Student: The target is the EIIA domain of the mannose-specific PTS component EIIAB from Escherichia coli O157:H7. An antibody Fv faces a site made of helices, strands and loops.

Target: TIAIVIGTHGWAAEQLLKTAEMLLGEQENVGWIDFVPGENAETLIEKYNAQLAKLDTTKGVLFLVDTWGGSPFNAASRIVVDKEHYEVIAGVNIPMLVETLMARDDDPSFDELVALAVETGRE

Starting Fv: VH: QVQLVESGGGVVQPGRSLRLSCAASGFTGPIRYMHWVRQAPGKGLEWVAVIDLKRDTTYSVDSVKGRFTISRDNSKNTLFLQMNSLRAEDTAVYYCAKSYGYGGGVDLMDVWGQGTTVTVSS VL: QSVLTQPPSVSAAPGQKVTISCSGSSSILALLDVSWYQQLPGTAPKLLIYDDDSLSSGIPDRFSGSKSGTSTTLGITGLQTGDEADYYCGTAESPTAPLVFGGGTKLTVL

Here is the predicted structure of the unmutated complex.
């Protein structure tokens, strides 16, 4: 499956995943990081990379983050910049996460999943 | 180290066109986002346009939409800004800049060119 | 109508400290990373601070950044006459207009 990593300000990322799992059942190949006081984008890059080391990234990695231009977004952007089938999408919420996880189970191409995540994240 | 050199500025009459170029050299890593930023005489910085070199998508500030087009030369590390229907308020120094992240590009515009001057006057 | 507001000017004597504020009208600014740029007279802007408080390569540590709520601050200690410049904050605003700069602050070292 395509690996998904959730990144948010504060402690929301884990709770978003747990909530999606209430609706969908346990999800494999999903990671998360939180962004807490005292951290910056550089420490977040390390936290993201630690998550990626635990995941199967061979089919690509999709970062779902809370806000444009925040540290979770900026850190993910630096990771994806030089990697094919790596991307970051802002605006993560429960509908976006659930729809993206459901679509992932249908074995889409990386570009198809990215397009869906963008569409569901717009509103 | 990456260097950015702009060219193509000049003095033109309103309604005319100019094409600005930005040559990147010294490239030792990926460049995903490149920008044009302008500065009118005695004024502050204004972002104009960005291209995502990975996805070939572009965005521009509303005041130039339909008039300016950002693009690249696939065979060279060269960025362009095609400026059509120029107006007096487009008079500015135009800078080329690169960043690592889309949306966070202002945050990481770590390399800037020295600028090329566009003057639009009768 | 800039989203980011900076004082138009600040001044201080050599050796002193100054701060330059950058504030937005929206609570979303608390979630956005802010960068700071120095523009010396007649030159291109140069990145000083990114991600609110990280120093760009080659920038001395007498420059600092901080954020509290919707307000972001550039601090400069040990002022030198060579610090006389215009200073801009910047951030991403939206997916379709990804960049915005503050109006700039002119620093005079008296």
């Amino acid at each position: 499956t395509i690996a998904i990593v959730i990144g948010t300000h504060g402690w929301a990322a884990e709770q978003l995943l747990k909530t999606a799992e209430m609706l969908l059942g346990e999800q494999e190949n999903v990671g998360w990081i939180d962004f807490v006081p005292g951290e910056n984008a550089e420490t977040l890059i390390e936290k993201y990379n630690a998550q990626l080391a635990k995941l199967d990234t061979t089919k690509g990695v999709l970062f779902l983050v809370d806000t444009w231009g925040g540290s979770p977004f900026n850190a993910a952007s630096r990771i994806v910049v030089d990697k094919e089938h790596y991307e970051v999408i802002a605006g993560v919420n429960i509908p976006m996460l659930v729809e993206t996880l459901m679509a992932r189970d249908d074995d889409p191409s990386f570009d198809e999943l990215v397009a869906l995540a963008v569409e569901t994240g717009r509103e | 180290q990456v260097q950015l050199v702009e060219s193509g500025g000049g003095v033109v009459q309103p309604g005319r066109s100019l094409r600005l170029s930005c040559a990147a050299s010294g490239f030792t890593g990926p460049i995903r986002y490149m920008h044009w930023v302008r500065q009118a005489p005695g004024k502050g910085l204004e972002w104009v346009a960005v291209i995502d070199l990975k996805r070939d998508t572009t965005y521009s500030v509303d005041s130039v939409k339909g008039r300016f087009t950002i693009s690249r030369d696939n065979s060279k590390n060269t960025l362009f800004l095609q400026m059509n229907s120029l107006r007096a308020e487009d008079t500015a120094v135009y800078y080329c800049a690169k960043s690592y992240g889309y949306g966070g590009g202002v945050d990481l515009m770590d390399v800037w060119g020295q600028g090329t001057t566009v003057t639009v006057s009768s | 109508q800039s989203v980011l507001t900076q004082p138009p000017s600040v001044s201080a004597a050599p050796g002193q400290k100054v701060t330059i504020s950058c504030s937005g009208s929206s609570s979303i600014l608390a979630l956005l990373d802010v960068s700071w740029y120095q523009q010396l007279p007649g030159t291109a802007p140069k990145l000083l601070i990114y991600d609110d408080d990280s120093l760009s390569s080659g920038i001395p540590d007498r420059f600092s950044g901080s954020k509290s709520g919707t307000s972001t601050t550039l601090g400069i200690t040990g002022l030198q006459t060579g610090d006389e410049a215009d200073y801009y904050c910047g951030t991403a605003e939206s997916p379709t207009a990804p960049l915005v700069f503050g109006g700039g602050t002119k620093l005079t070292v008296l």

How should I read the outcomes?

Tutor: All structures and effects are computed predictions, without experimental confirmation. Numbering is sequential along each chain; binder residues carry VH or VL, and the rest are the target's.

Student: What comes of VH arginine 55 to glycine and leucine 108 to alanine, with VL leucine 32 to methionine and proline 95 to threonine?

Tutor: The mutant is predicted to be neutral, so the parent sequence stays. The salt bridge to Glu87 from VH Arg55 goes, but the pose shifts and VH Tyr33 meets Trp68 and Phe73, perhaps compensating.

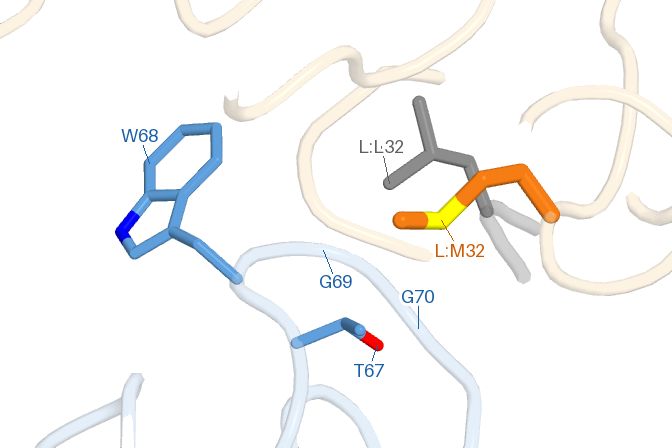
VL leucine 32 to methionine near Thr67 and Gly69, with the old side chain gray, the new orange and the target blue. Here and below, any dashes link polar atoms that lie close in one sampled model; the description keeps to bonds found in a majority of the models.

Student: And VH aspartate 107 to proline with VL proline 95 to serine?

Tutor: Predicted binding holds level. VH Asp107 only grazes the target, and VL Ser95 rests against Trp68 as proline does.

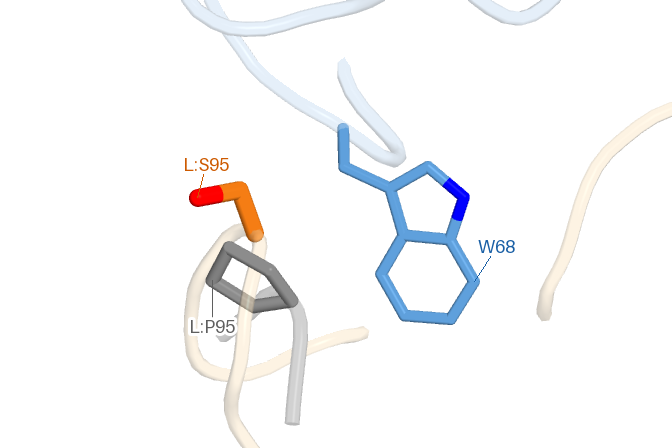
VL proline 95 to serine beside Trp68.

Student: What about VH proline 30 to serine and tyrosine 102 to phenylalanine, with VL aspartate 33 to proline and proline 95 to serine?

Tutor: It ties in silico. VL Pro33 trades hydrogen bonds to Gly69, Ser71 and Asn74 for packing against Gly69 and Gly70, while VH Ser30 bonds to Asp82 and the VH Phe102 backbone to Arg78.

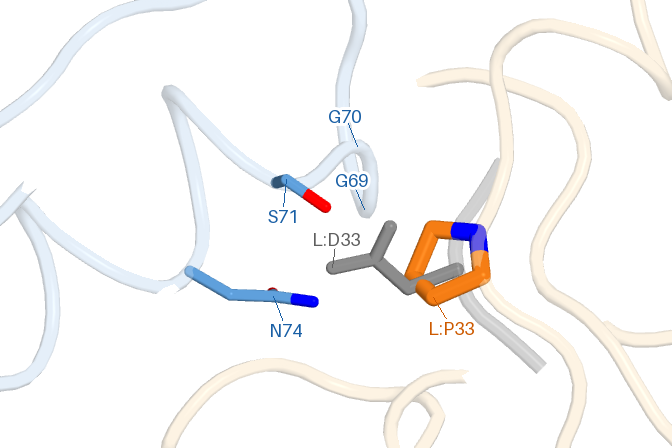
VL aspartate 33 to proline near Gly69, Gly70, Ser71 and Asn74.

Student: Suppose we combine VH proline 30 to serine, arginine 55 to glycine and leucine 108 to glycine with VL proline 95 to serine?

Tutor: That underperforms in silico, with no reliable pose to explain why. Glycine cannot, however, preserve arginine's salt bridge to Glu87.

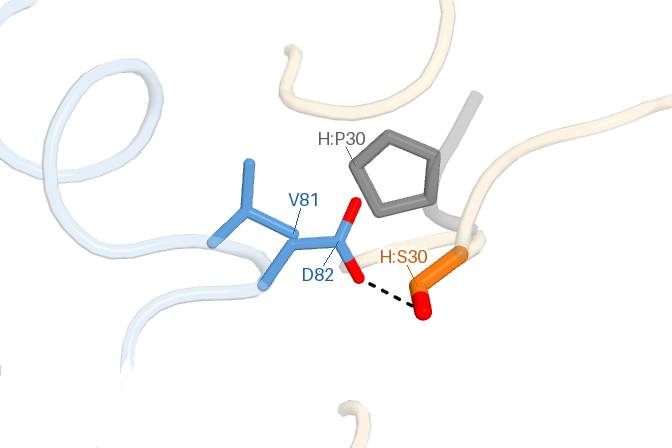
VH proline 30 to serine near Val81 and Asp82.

Student: How about VH arginine 55 to lysine and tyrosine 102 to serine, with VL leucine 31 to histidine and aspartate 33 to histidine?

Tutor: The modelled interface deteriorates. VH Lys55 still pairs with Glu87, but the pose moves, and the histidines exchange contacts at His9, Gly69, Ser71 and Asn74 for Phe35, Glu39 and Asn40.

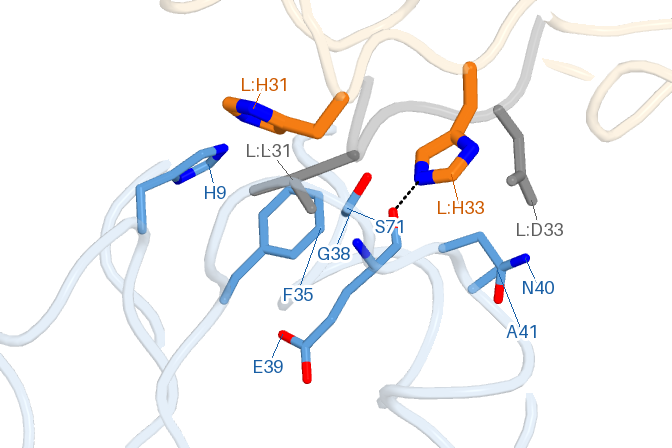
VL leucine 31 and aspartate 33 to histidine near His9, Phe35 and Asn40.

Student: And VH tyrosine 100 to phenylalanine with VL leucine 32 to histidine?

Tutor: The pair is predicted to be neutral. VH Phe100 settles against Arg78, while VL His32 loosens leucine's contact with Gly69.

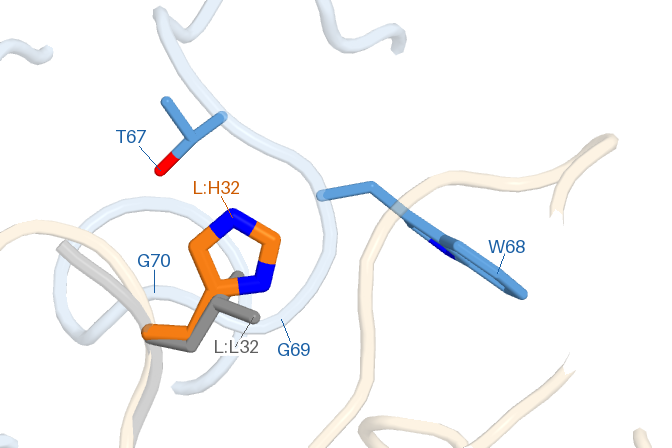
VL leucine 32 to histidine beside Thr67 through Gly70.

Student: What of VH tyrosine 100 to isoleucine and glycine 104 to methionine, with VL serine 54 to histidine and proline 95 to leucine?

Tutor: They are predicted to be deleterious. Of the original residues, only VL Pro95 makes firm contact, with Trp68, and the new pose is too uncertain to interpret.

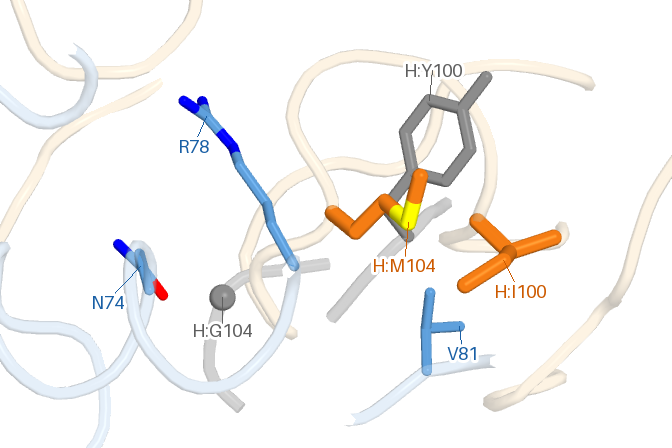
VH tyrosine 100 to isoleucine and glycine 104 to methionine near Asn74, Arg78 and Val81.

Student: And VH isoleucine 31 to aspartate with VL leucine 32 to glutamine?

Tutor: This is predicted to strengthen binding and becomes the parent sequence. VL Gln32 keeps the Gly69 packing and adds a hydrogen bond to the Trp68 backbone, which leucine's side chain cannot offer. VH Asp31 merely brushes Val81, so glutamine seems the likelier contributor, though neither is tested alone.

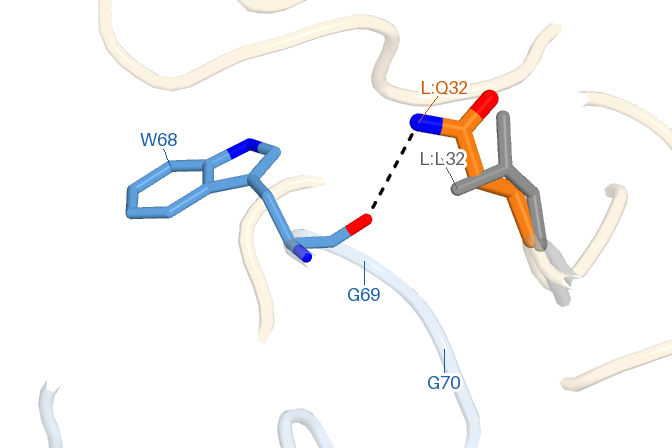
VL leucine 32 to glutamine beside Trp68 and Gly69.

Student: What follows from VH serine 99 to threonine and aspartate 107 to glutamate, with VL leucine 31 to valine and glutamine 32 to isoleucine?

Tutor: The mutant underperforms in silico. VL Val31 retains His9 and VH Glu107 bonds to Asn74, but nonpolar VL Ile32 loses the bond to the Trp68 backbone, a plausible cost.

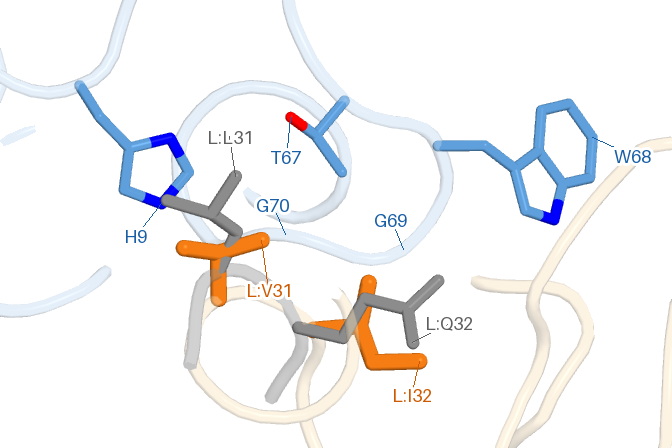
VL leucine 31 to valine and glutamine 32 to isoleucine near His9 and Trp68.

Student: And VH tyrosine 100 to proline with VL proline 95 to serine?

Tutor: They are predicted to diminish binding. VL Ser95 eases off Trp68, though it is tolerated in earlier mutants. VH position 100 has no lasting contact either way, so proline might act through loop shape.

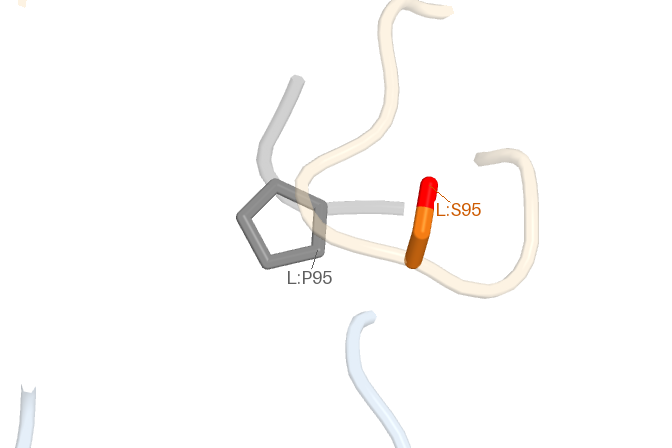
VL proline 95 to serine.

Student: How about VH valine 106 to isoleucine, with VL aspartate 33 to proline, alanine 97 to glutamine and proline 98 to threonine?

Tutor: The modelled interface improves, and all four enter the parent sequence. The larger VH Ile106 keeps Trp68, adds Phe73 and bonds to Asn74 through its backbone, while VL Gln97 reaches Trp68. VL Pro33 lies against Gly70 without aspartate's hydrogen bonds. Covering the aromatic rings may outweigh that loss.

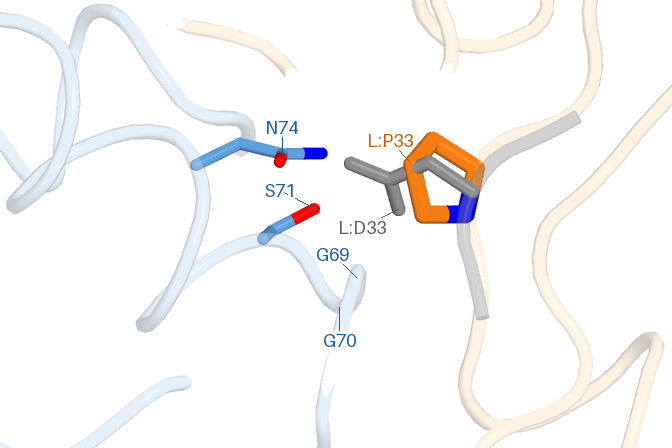
VL aspartate 33 to proline near Gly70, Ser71 and Asn74.

Student: And VH proline 30 to serine with VL glutamine 32 to methionine?

Tutor: That is predicted to weaken binding sharply. VH Ser30 gives up packing against Val81 and Asp82, and VL Met32 touches Gly69 and Gly70 but lacks glutamine's bonds to Thr67 and Trp68. Either loss could matter.

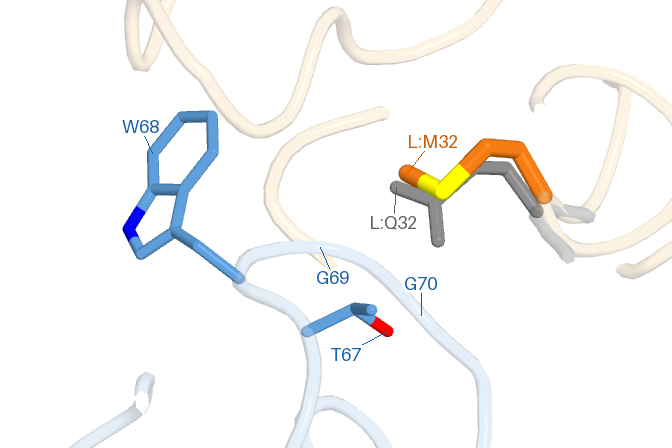
VL glutamine 32 to methionine beside Thr67 through Gly70.

Student: What about VH glycine 104 to isoleucine, with VL proline 33 to glutamine, glutamine 97 to tryptophan and threonine 98 to tryptophan?

Tutor: The modelled interface deteriorates greatly. VL Gln33 bonds to Thr67, but the Fv repositions and VH Ile106 loses Trp68 and Asn74, suggesting the added bulk fits poorly.

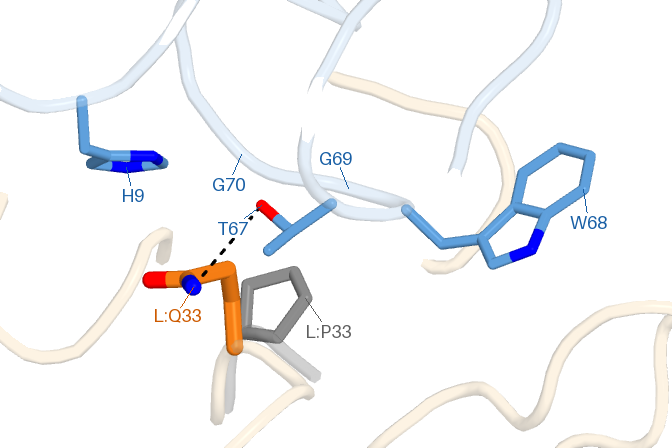
VL proline 33 to glutamine near Thr67, Gly69 and Gly70.

Student: Suppose we revert VH isoleucine 106 to valine and VL glutamine 97 to alanine?

Tutor: This underperforms in silico. Both smaller residues still touch Trp68, but the backbone bond to Asn74 disappears. That supports the longer pair without separating their contributions.

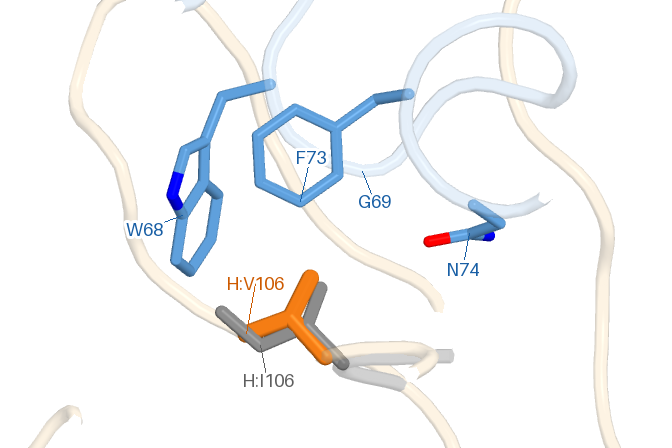
VH isoleucine 106 to valine near Trp68, Phe73 and Asn74.

Student: And VL glutamine 32 to valine with alanine 92 to valine?

Tutor: These substitutions are predicted to be deleterious. VL Val92 keeps alanine's contacts, whereas VL Val32 cannot supply glutamine's bonds to Thr67 and Trp68, again suggesting the amide matters.

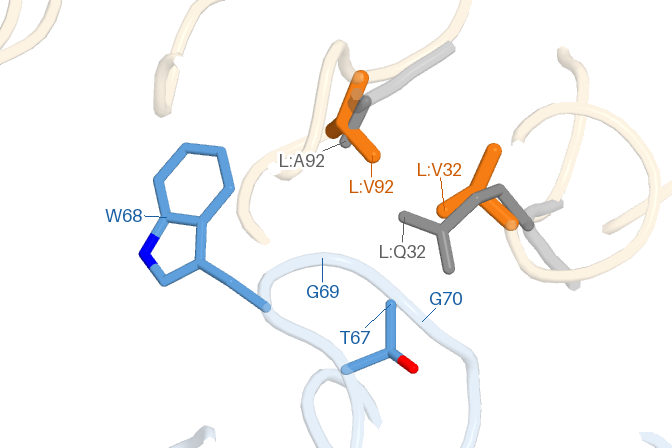
VL glutamine 32 and alanine 92 to valine beside Thr67 through Gly70.

Student: What of VL serine 94 to phenylalanine and threonine 98 to serine?

Tutor: They are predicted to diminish binding. VL Phe94 still contacts Thr67 and Trp68, but loses serine's bond to the Trp68 backbone, possibly the cause. VL position 98 stays peripheral.

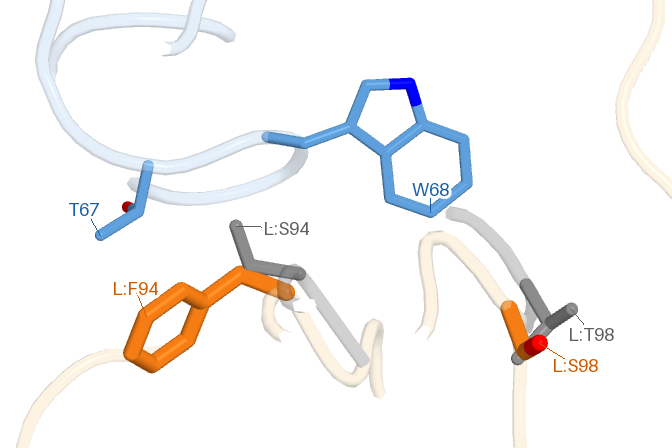
VL serine 94 to phenylalanine and threonine 98 to serine near Thr67 and Trp68.

Student: And VL aspartate 51 to leucine with glutamine 97 to threonine?

Tutor: The mutant underperforms badly in silico. VL Leu51 puts a hydrophobic group against charged Glu42, where aspartate only skims Ala41. VL Thr97 retains Trp68, but VH Ile106 loses Phe73. These changes don't clearly explain so large a drop.

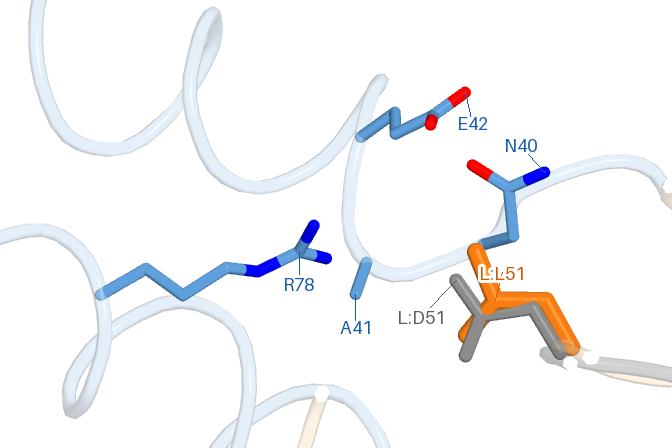
VL aspartate 51 to leucine near Ala41, Glu42 and Arg78.

Student: How about VH tyrosine 33 to tryptophan and aspartate 107 to glutamate?

Tutor: The pair is predicted to boost binding and joins the parent sequence. The broader ring of VH Trp33 rests on Phe73, which tyrosine scarcely reaches, and VH Glu107 preserves the bond to Asn74. Aromatic packing may explain the gain, though neither substitution is isolated.

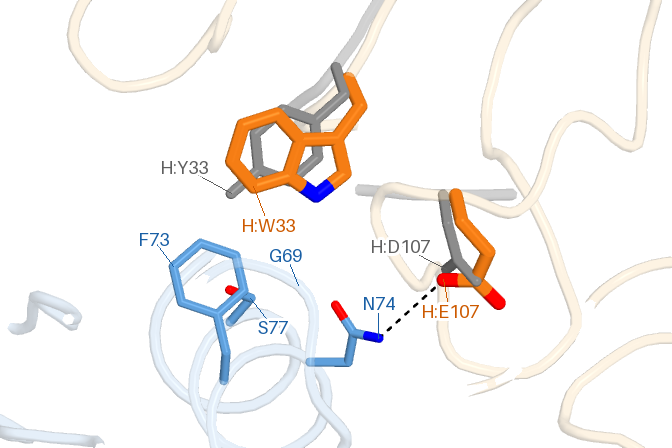
VH tyrosine 33 to tryptophan and aspartate 107 to glutamate near Phe73 and Asn74.

Student: And VH tryptophan 33 to tyrosine, arginine 55 to glycine and tyrosine 102 to glycine, with VL proline 33 to aspartate?

Tutor: This is predicted to weaken binding greatly. VH Tyr33 meets Ser77 instead of Phe73, VL Asp33 leaves Gly70, and Glu87 loses its salt bridges to both VH Arg55 and VH Arg32.

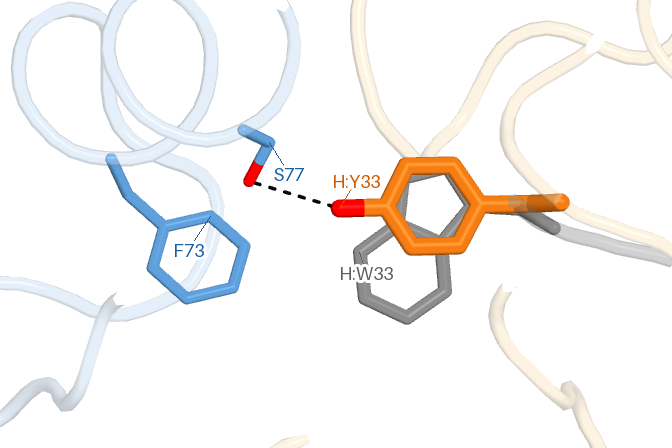
VH tryptophan 33 to tyrosine near Phe73 and Ser77.

Student: Which design comes out best?

Tutor: The one carrying VH Asp31, Trp33, Ile106 and Glu107 with VL Gln32, Pro33, Gln97 and Thr98. It far outperforms the start in silico, with a confidently modelled interface.

Final Fv: VH: QVQLVESGGGVVQPGRSLRLSCAASGFTGPDRWMHWVRQAPGKGLEWVAVIDLKRDTTYSVDSVKGRFTISRDNSKNTLFLQMNSLRAEDTAVYYCAKSYGYGGGIELMDVWGQGTTVTVSS VL: QSVLTQPPSVSAAPGQKVTISCSGSSSILALQPVSWYQQLPGTAPKLLIYDDDSLSSGIPDRFSGSKSGTSTTLGITGLQTGDEADYYCGTAESPTQTLVFGGGTKLTVL

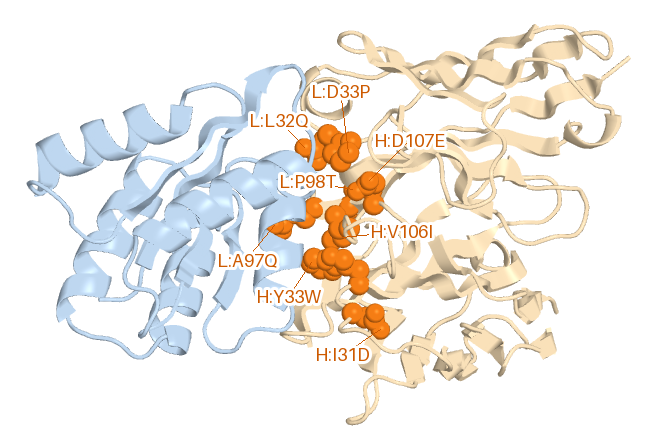
The final complex, with the target pale blue, the binder pale orange and substituted side chains as orange spheres.

Student: So what does this target want from a binder?

Tutor: The predictions favor large hydrophobic side chains against Phe73, from VH Trp33 and VH Ile106, and close packing around Trp68, including VH Ile106, VH Tyr59 and VL Gln97. The loop from Thr67 to Gly70 appears to suit hydrogen-bonding side chains at VL 32 and VL 94, with compact VL Pro33 alongside. VL Leu31 covers His9, and an acidic VH 107 bonds to Asn74. Across the site, VH Arg32 and VH Arg55 pair with Glu87, VH Lys54 bonds to target backbone, and VH Pro30 rests on Val81 and Asp82.

They disfavor replacing VL Gln32, VL Ser94 or VL Asp51 with nonpolar residues, adding several bulky groups together, and stripping Glu87 of both arginines. Since the substitutions come in groups, each preference remains an inference.